# Side-chain changes in a minibinder against tick dehydrogenase/reductase SDR family member 6

The target was dehydrogenase/reductase SDR family member 6 from Ixodidae.

Target sequence: MLQASVTDGAIVNVSSRAANDCLTGFSVYSACKAAVVSFTRCMAAELAKRHIRCNAVLPGLTETPPVLRMGDQRRNALCATIPVGRLASTREIAQVVAFLCSPESSYVVGAAWVVAGGKQ

Starting binder: SYADVFSGDVTVDEDGDVTVRIGDIYAKLVLPFDVDDSEDGFARLLRQLARKSRRIPRFVERIERKRQ

Co-folded model of the target and the binder:
Amino acid sequence: MLQASVTDGAIVNVSSRAANDCLTGFSVYSACKAAVVSFTRCMAAELAKRHIRCNAVLPGLTETPPVLRMGDQRRNALCATIPVGRLASTREIAQVVAFLCSPESSYVVGAAWVVAGGKQ
Amino acid sequence: SYADVFSGDVTVDEDGDVTVRIGDIYAKLVLPFDVDDSEDGFARLLRQLARKSRRIPRFVERIERKRQ
């Protein structure tokens, strides 16, 4: 059985959990993030026979500089909506991206992975 | 940043796209640009997708050449 032992390519597009969410006032944002998922699936199908995988990551709320600049009360309210009770670190998201780029994920093609601490 | 966590070679091009090499595998992190809930949000997304769609074939060709 052939593993990713040769030079394979991997593409990871970053979307958002918002692609799956319906929040008032965010219809264009959510639609755009859903378009990234559809684009990913199409490219995955087109590139698979050329040994290039394409996947999407849909992060939830993540400790980015804008989020870290929020006040503690607002951040705590956001955390309460997340089943694991905290925001993701940027490293936690990056590790999923790295896995999707690695040969260890050689059979993952056209995935849209929510990485959101249990928040749908 | 995503670049800080990878153990392989990392380059960032002039458009902000990240290329990561992990062993013999190349990856390109294709990020949508900032979009908002304005009427211009779709137009900005389409322009970003158009630009990335023109660059992906070059990435693919580079990978295939390295297989030779």

All structures and binding effects here were computed, and none was measured.

## 1. Gly41→Tyr

Gly41, in the binder's helix, only grazed the target's Val28 and Cys32. Following Gly41→Tyr, the binder was predicted to bind less tightly than the starting design, which served as the reference. The variant could not be placed reliably on the target. Glycine has no side chain, so there was probably too little room here for an aromatic ring.

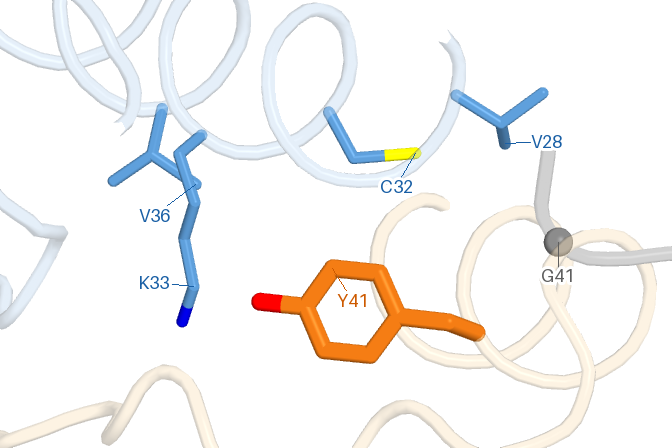
Gly41→Tyr laid onto the reference pose, with the old residue in gray, the new one in orange and the target's Val28, Cys32, Lys33 and Val36 in blue. In every panel, a dashed line is a polar contact in that particular model; only those that persist from model to model count as bonds in the text.

## 2. Lys28→Gln

Lys28, on the binder's third strand, lightly touched the target's Ala10. Predicted affinity after Lys28→Gln was about that of the reference, which was kept. Gln28 formed backbone hydrogen bonds with the target's Ala10 and Val12, while binder Val60 lost contact with target Leu47. Strand pairing uses main-chain atoms, which may be why the side chain's charge mattered little.

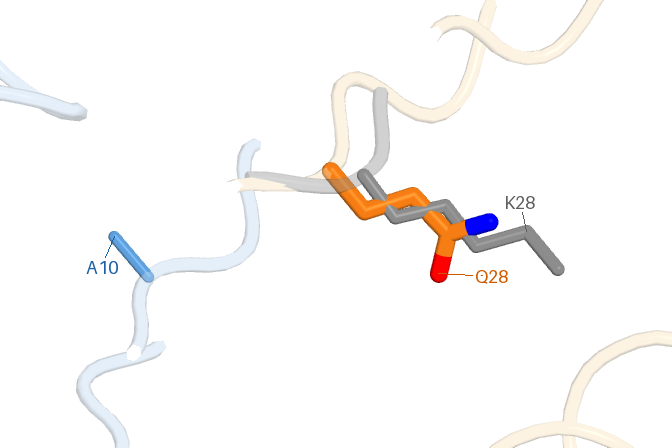
Lys28→Gln beside the target's Ala10.

## 3. Ile25→Thr

Ile25, also on the third strand, rested against the target's Pro103. With Ile25→Thr in place, predicted binding rose, and this variant became the reference. Thr25 only brushed target Val6, and binder Ile63 gained a contact with target Thr7. Threonine keeps isoleucine's branched shape but is smaller and more polar, which may suit a partly exposed position, though the contacts offered no clear explanation.

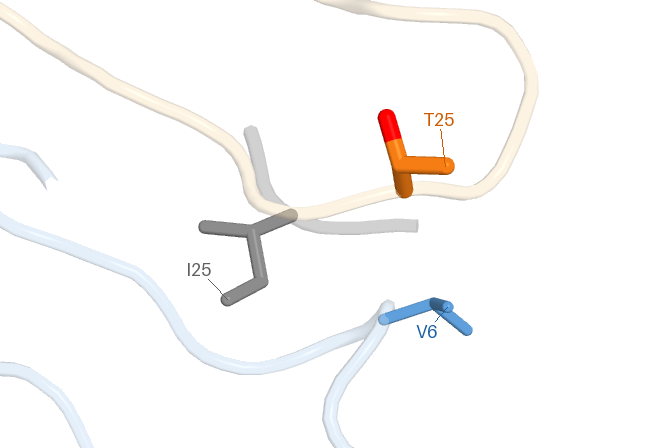
Ile25→Thr near the target's Val6, with the old binder laid onto the new pose.

## 4. Phe33→Glu

Phe33, in a binder loop, lay against the target's Asn13, Val36 and Phe39, with a backbone hydrogen bond to target Lys33. For this binder, Phe33→Glu was predicted to hinder binding severely, and it was dropped. No dependable pose emerged. The ring had bridged a target strand and helix, and a carboxylate would probably pay heavily for shedding its water on that largely nonpolar patch.

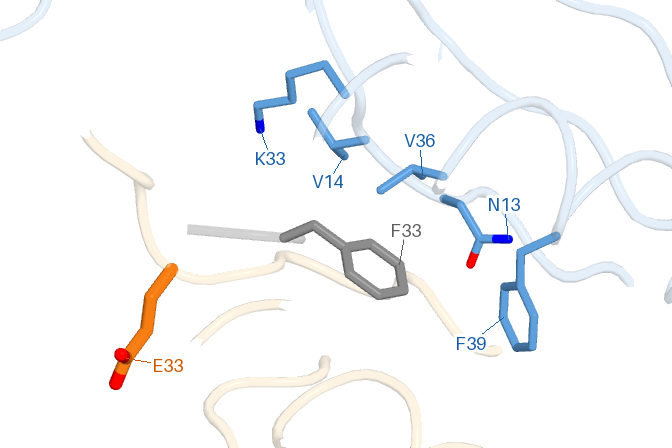
Phe33→Glu laid onto the reference pose, with the target's Asn13, Val14, Lys33, Val36 and Phe39.

## 5. Leu29→Ile

Leu29, on the binder's third strand, paired through its backbone with the target's Ala10 and Val12 and leaned on Ile11. The Leu29→Ile variant was expected to be less able to bind than the reference and was set aside. Ile29 instead contacted target Val97 and Cys101, while binder Tyr26 gained a backbone bond to target Asp8. Moving the side-chain branch closer to the backbone may have upset the alignment of the paired strands.

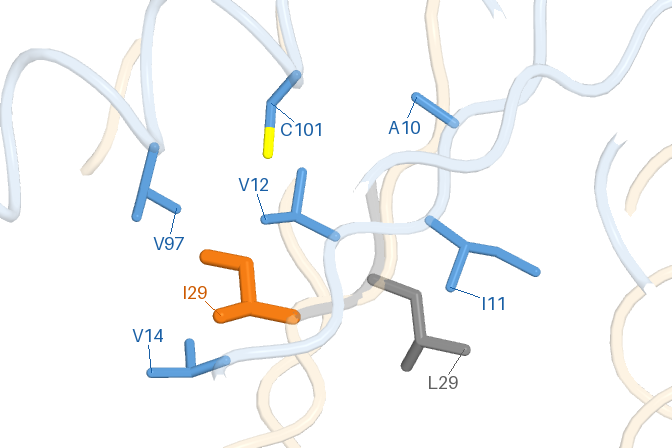
Leu29→Ile with the target's Ala10, Ile11, Val12, Val14, Val97 and Cys101.

## 6. Phe59→Trp

Phe59, in the binder's helix, sat against the target's Ile11. The binder bearing Phe59→Trp performed like the reference in predicted binding, so phenylalanine stayed. Trp59 reached both Ile11 and Ile52 on the target, but binder Ile63 lost its contacts with target Thr7 and Ile52. The larger ring seemingly took over its neighbor's packing for no net gain.

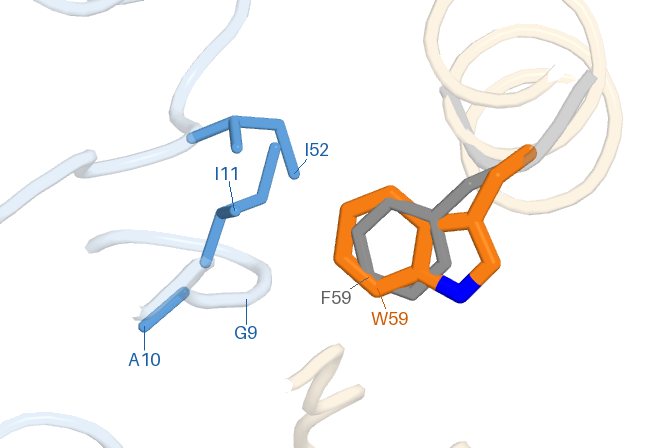
Phe59→Trp with the target's Gly9, Ala10, Ile11 and Ile52.

## 7. Phe6→Tyr

Phe6, in the binder's N-terminal loop, covered Ala98 and Cys101 on a target helix. Following Phe6→Tyr, modelled binding was weaker, and the reference stood. Tyr6 only skimmed target Ala94, and binder Tyr2 lost contact with target Val97. The added hydroxyl probably lacked space or a hydrogen-bond partner on this nonpolar surface, displacing the ring.

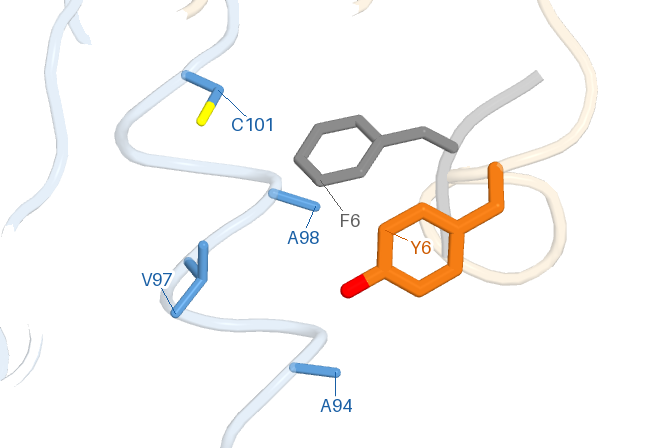
Phe6→Tyr with the target's Ala94, Val97, Ala98 and Cys101.

## 8. Val60→Ser

Val60, in the binder's helix, nestled against the target's Leu47 and Ile52. Predicted affinity after Val60→Ser declined from the reference, so valine was retained. Ser60 hydrogen-bonded to target Arg50 but gave up both hydrophobic contacts, although binder Ile56 now reached Leu47. A hydrogen bond competing with water was likely poor compensation for the lost packing.

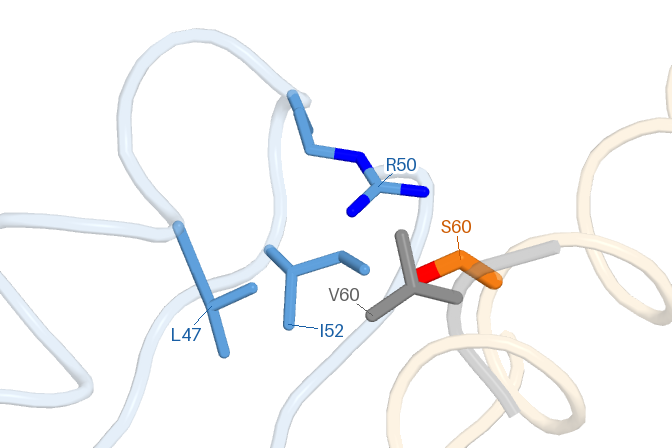
Val60→Ser with the target's Leu47, Arg50 and Ile52.

## 9. Lys66→Arg

Lys66, near the end of the binder's helix, made glancing contact with the target's Thr7. With Lys66→Arg in place, computed binding stayed about level, and the change was not adopted. Arg66 touched Thr7 just as lightly. Both residues are long and positively charged, and at the rim of the interface they were probably interchangeable.

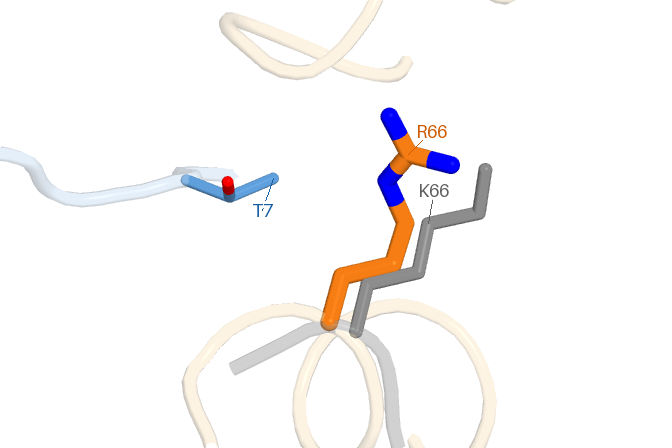
Lys66→Arg beside the target's Thr7.

## 10. Leu49→Pro

Leu49, midway along the binder's helix, pressed against the target's Phe39. Leu49→Pro was predicted to hinder binding greatly and was discarded. The model found no trustworthy arrangement for the complex. Proline cannot donate a helical backbone hydrogen bond, so it probably distorted the helix as well as removing leucine's hydrophobic contact.

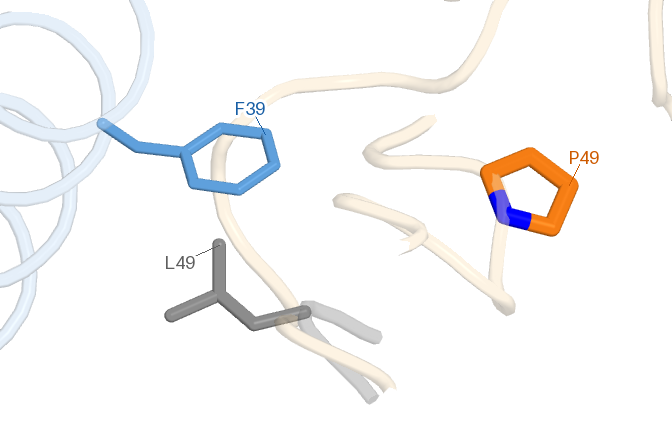
Leu49→Pro laid onto the reference pose, next to the target's Phe39.

## 11. Ile63→Arg

Ile63, in the binder's helix, contacted the target's Thr7 and Ile52. The Ile63→Arg variant was expected to be far less able to bind, leaving the reference unchanged. Its placement on the target was uncertain. A long, charged side chain was presumably hard to accommodate where a compact hydrophobic one had met Ile52.

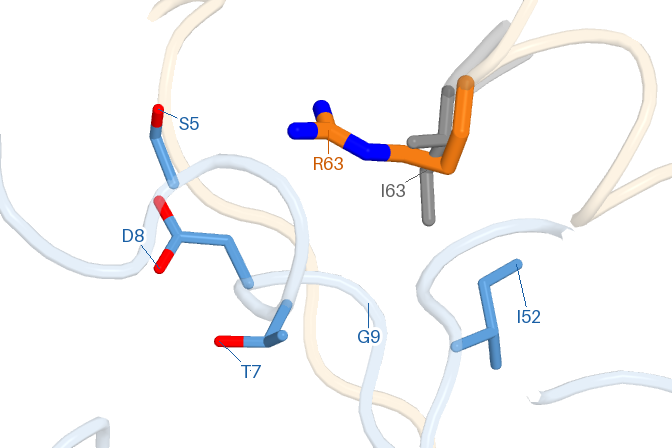
Ile63→Arg with the target's Ser5, Thr7, Asp8, Gly9 and Ile52.

## 12. Tyr26→Glu

Tyr26, on the binder's third strand, touched the target's Asp8, Gly9, Ala10, Cys101, Ser102 and Pro103, and hydrogen-bonded to its Arg53. The binder bearing Tyr26→Glu outperformed the reference in predicted binding and replaced it, carrying Thr25 along.

Glu26 made no lasting contact with the target. Binder Phe6 gained target Val97, while binder Tyr2 lost target Val14 and binder Ala27 lost a backbone bond to target Asp8. These contacts did not explain the gain. Possibly the tyrosine had been crowded, whereas glutamate could face the solvent.

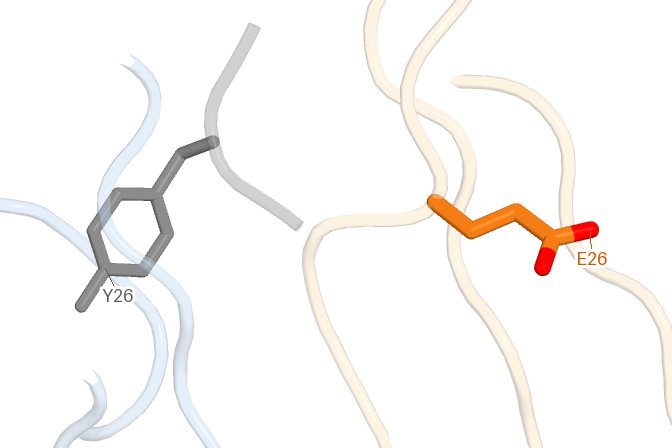
Tyr26→Glu with the old binder laid onto the new pose and no target residue close enough to draw.

## 13. Asp37→Gln

Asp37, in the loop before the binder's helix, lay against the target's Phe26. Following Asp37→Gln, the binder was predicted to bind more tightly, and this became the reference, with Thr25 and Glu26 retained.

Gln37 contacted target Gly25, Phe26 and Val28 and hydrogen-bonded to the backbone of Ser27, Val28 and Tyr29, at the start of a target helix. Glutamine is longer than aspartate, and its amide can both donate and accept hydrogen bonds, which likely gave a closer fit to that exposed backbone.

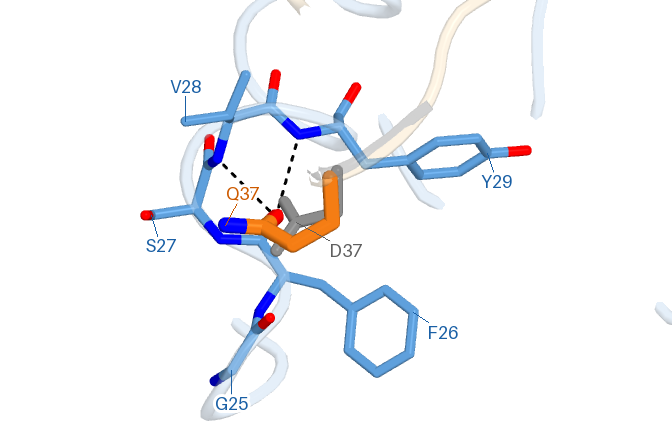
Asp37→Gln with the target's Gly25, Phe26, Ser27, Val28 and Tyr29.

## 14. Asp34→Pro

Asp34, in the same binder loop, had no persistent target contact. Predicted affinity after Asp34→Pro fell far below the reference, and the change was rejected. Pro34 also stayed clear of the target, but binder Ala27 lost its backbone bond to target Ala10, and binder Asp24 formed one with target Asp8. Proline's rigid backbone may have reshaped the loop between Phe33 and Val35 and disturbed the nearby strand.

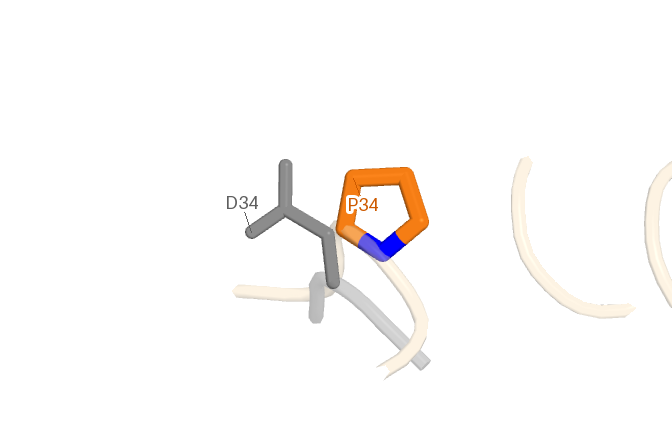
Asp34→Pro, with no target residue close enough to draw.

## 15. Val30→Leu

Val30, on the binder's third strand, faced the target's Val97. With Val30→Leu in place, predicted binding fell sharply, so valine stayed. Leu30 contacted target Ile11 and Asn13 and paired with the backbone of Val12. Meanwhile, binder Ala27 and Leu31 lost their backbone bonds to target Ala10 and Val14, respectively. The longer side chain probably did not fit against Val97 and pushed the strand out of register.

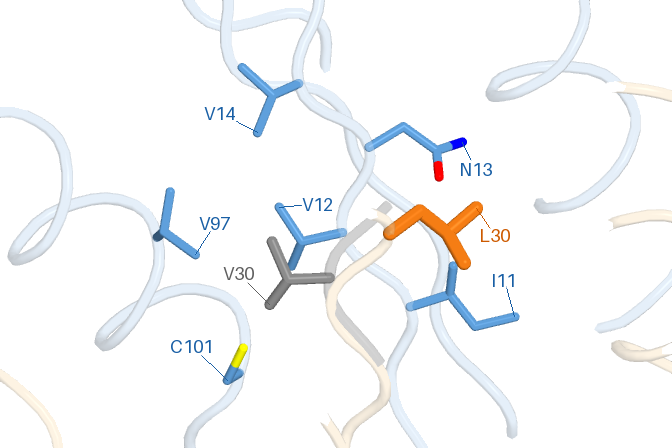
Val30→Leu with the target's Ile11, Val12, Asn13, Val14, Val97 and Cys101.

## 16. Lys52→Gln

Lys52, in the binder's helix, made no consistent contact with the target. For this binder, Lys52→Gln was predicted to hinder binding substantially and was not kept. Gln52 reached target Phe39, and binder Ile63 gained target Gly9. Added contacts did not account for such a drop. The lysine's charge may have mattered within the binder or at longer range.

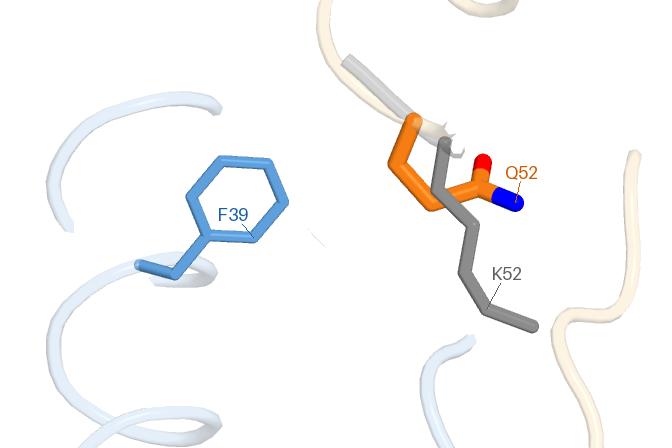
Lys52→Gln beside the target's Phe39.

## 17. Phe33→Glu with Glu26 and Gln37 present

In the updated reference, binder Phe33 still met the target's Asn13, Val36 and Phe39 and kept its backbone bond to Lys33. The Phe33→Glu variant was again expected to be far less able to bind and was dropped. Glu33 held no stable contact, the binder shifted, and its Ala27 lost the backbone bond to target Ala10. The same result in two backgrounds suggested that the ring anchored the pose.

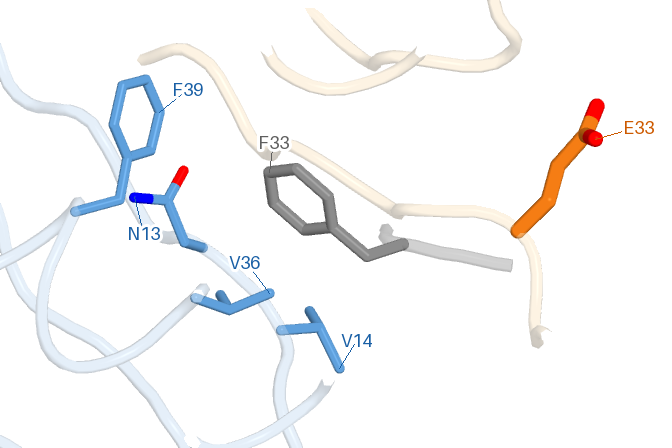
Phe33→Glu with the target's Asn13, Val14, Val36 and Phe39.

## 18. Val5→Phe

Val5, in the binder's N-terminal loop, sat among Arg91, Ala94, Gln95 and Ala98 on a target helix. The binder bearing Val5→Phe underperformed the reference in predicted binding and was set aside. Phe5 lost Ala98 but kept the other contacts, and binder Lys28 gained a hydrogen bond to the backbone of target Cys101. The ring was probably too bulky to settle as closely as valine.

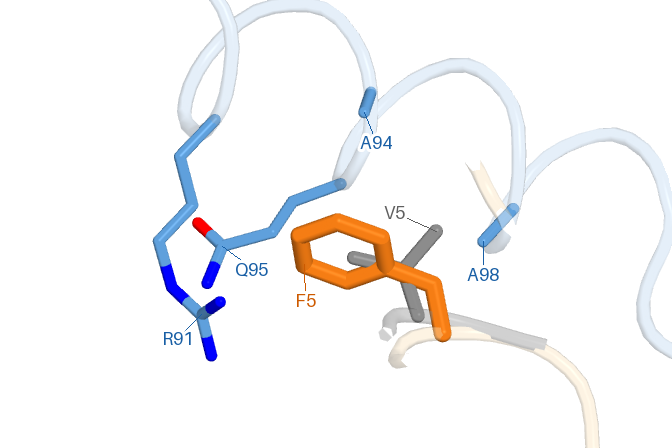
Val5→Phe with the target's Arg91, Ala94, Gln95 and Ala98.

## 19. Ile63→Val

In the current reference, Ile63 on the binder's helix rested on the target's Ile52. Following Ile63→Val, binding was predicted to weaken, so isoleucine remained. Val63 still touched Ile52 and also reached target Gly9, but with one carbon fewer it may have filled the space less well. Together with the larger predicted loss for arginine, this suggested a need for a hydrophobic side chain of about isoleucine's size.

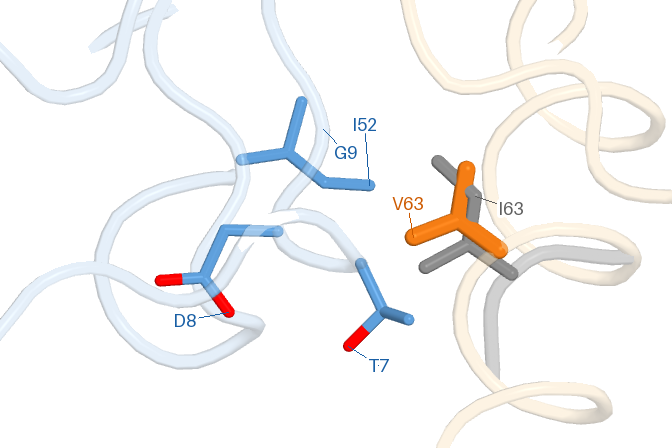
Ile63→Val with the target's Thr7, Asp8, Gly9 and Ile52.

## The best design and what the predictions favored

The best design combined Ile25→Thr, Tyr26→Glu and Asp37→Gln. It was predicted to bind far better than the starting binder, with a confidently modelled interface.

Final binder: SYADVFSGDVTVDEDGDVTVRIGDTEAKLVLPFDVDQSEDGFARLLRQLARKSRRIPRFVERIERKRQ

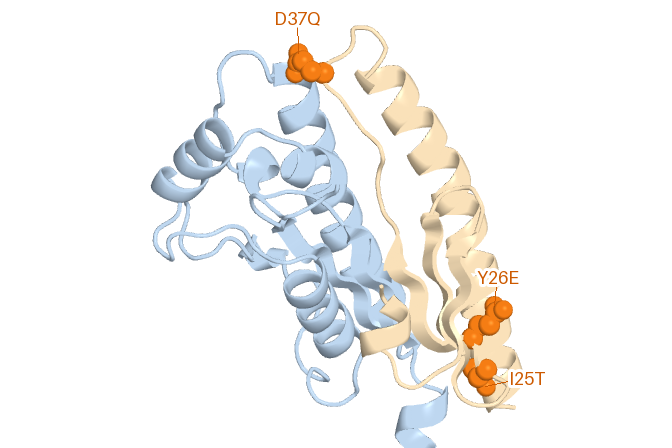
The whole final complex, with the target in pale blue, the binder in pale orange and side chains differing from the start as orange spheres.

The predictions favored a binder strand paired with the target's Ala10, Val12 and Val14 through the backbones of binder Ala27, Leu29 and Leu31. Leucine at 29 and valine at 30 were preferred even over close relatives. Just before this stretch, polar Thr25 and Glu26 were favored over bulkier residues that touched more of the target.

Hydrophobic side chains of matching size surrounded that pairing. Binder Val5 and Phe6 covered the target helix around Ala94 to Cys101, Phe33 and Leu49 met target Phe39, and Val60 and Ile63 met target Ile52. Position 59 accepted either phenylalanine or tryptophan against target Ile11. Binder Phe42, Leu45 and Ile56 added packing, and Glu64 formed a salt bridge with target Arg50, but none of these was varied. At position 37, glutamine was favored for the target backbone from Ser27 to Tyr29, while positions 28 and 66 tolerated similar polar residues.

The predictions argued against charge at binder positions 33 and 63, hydroxyls at 6 and 60, extra bulk at 5, 30 and 41, and proline at 34 and 49. They also favored keeping Lys52, even though it made no lasting contact with the target.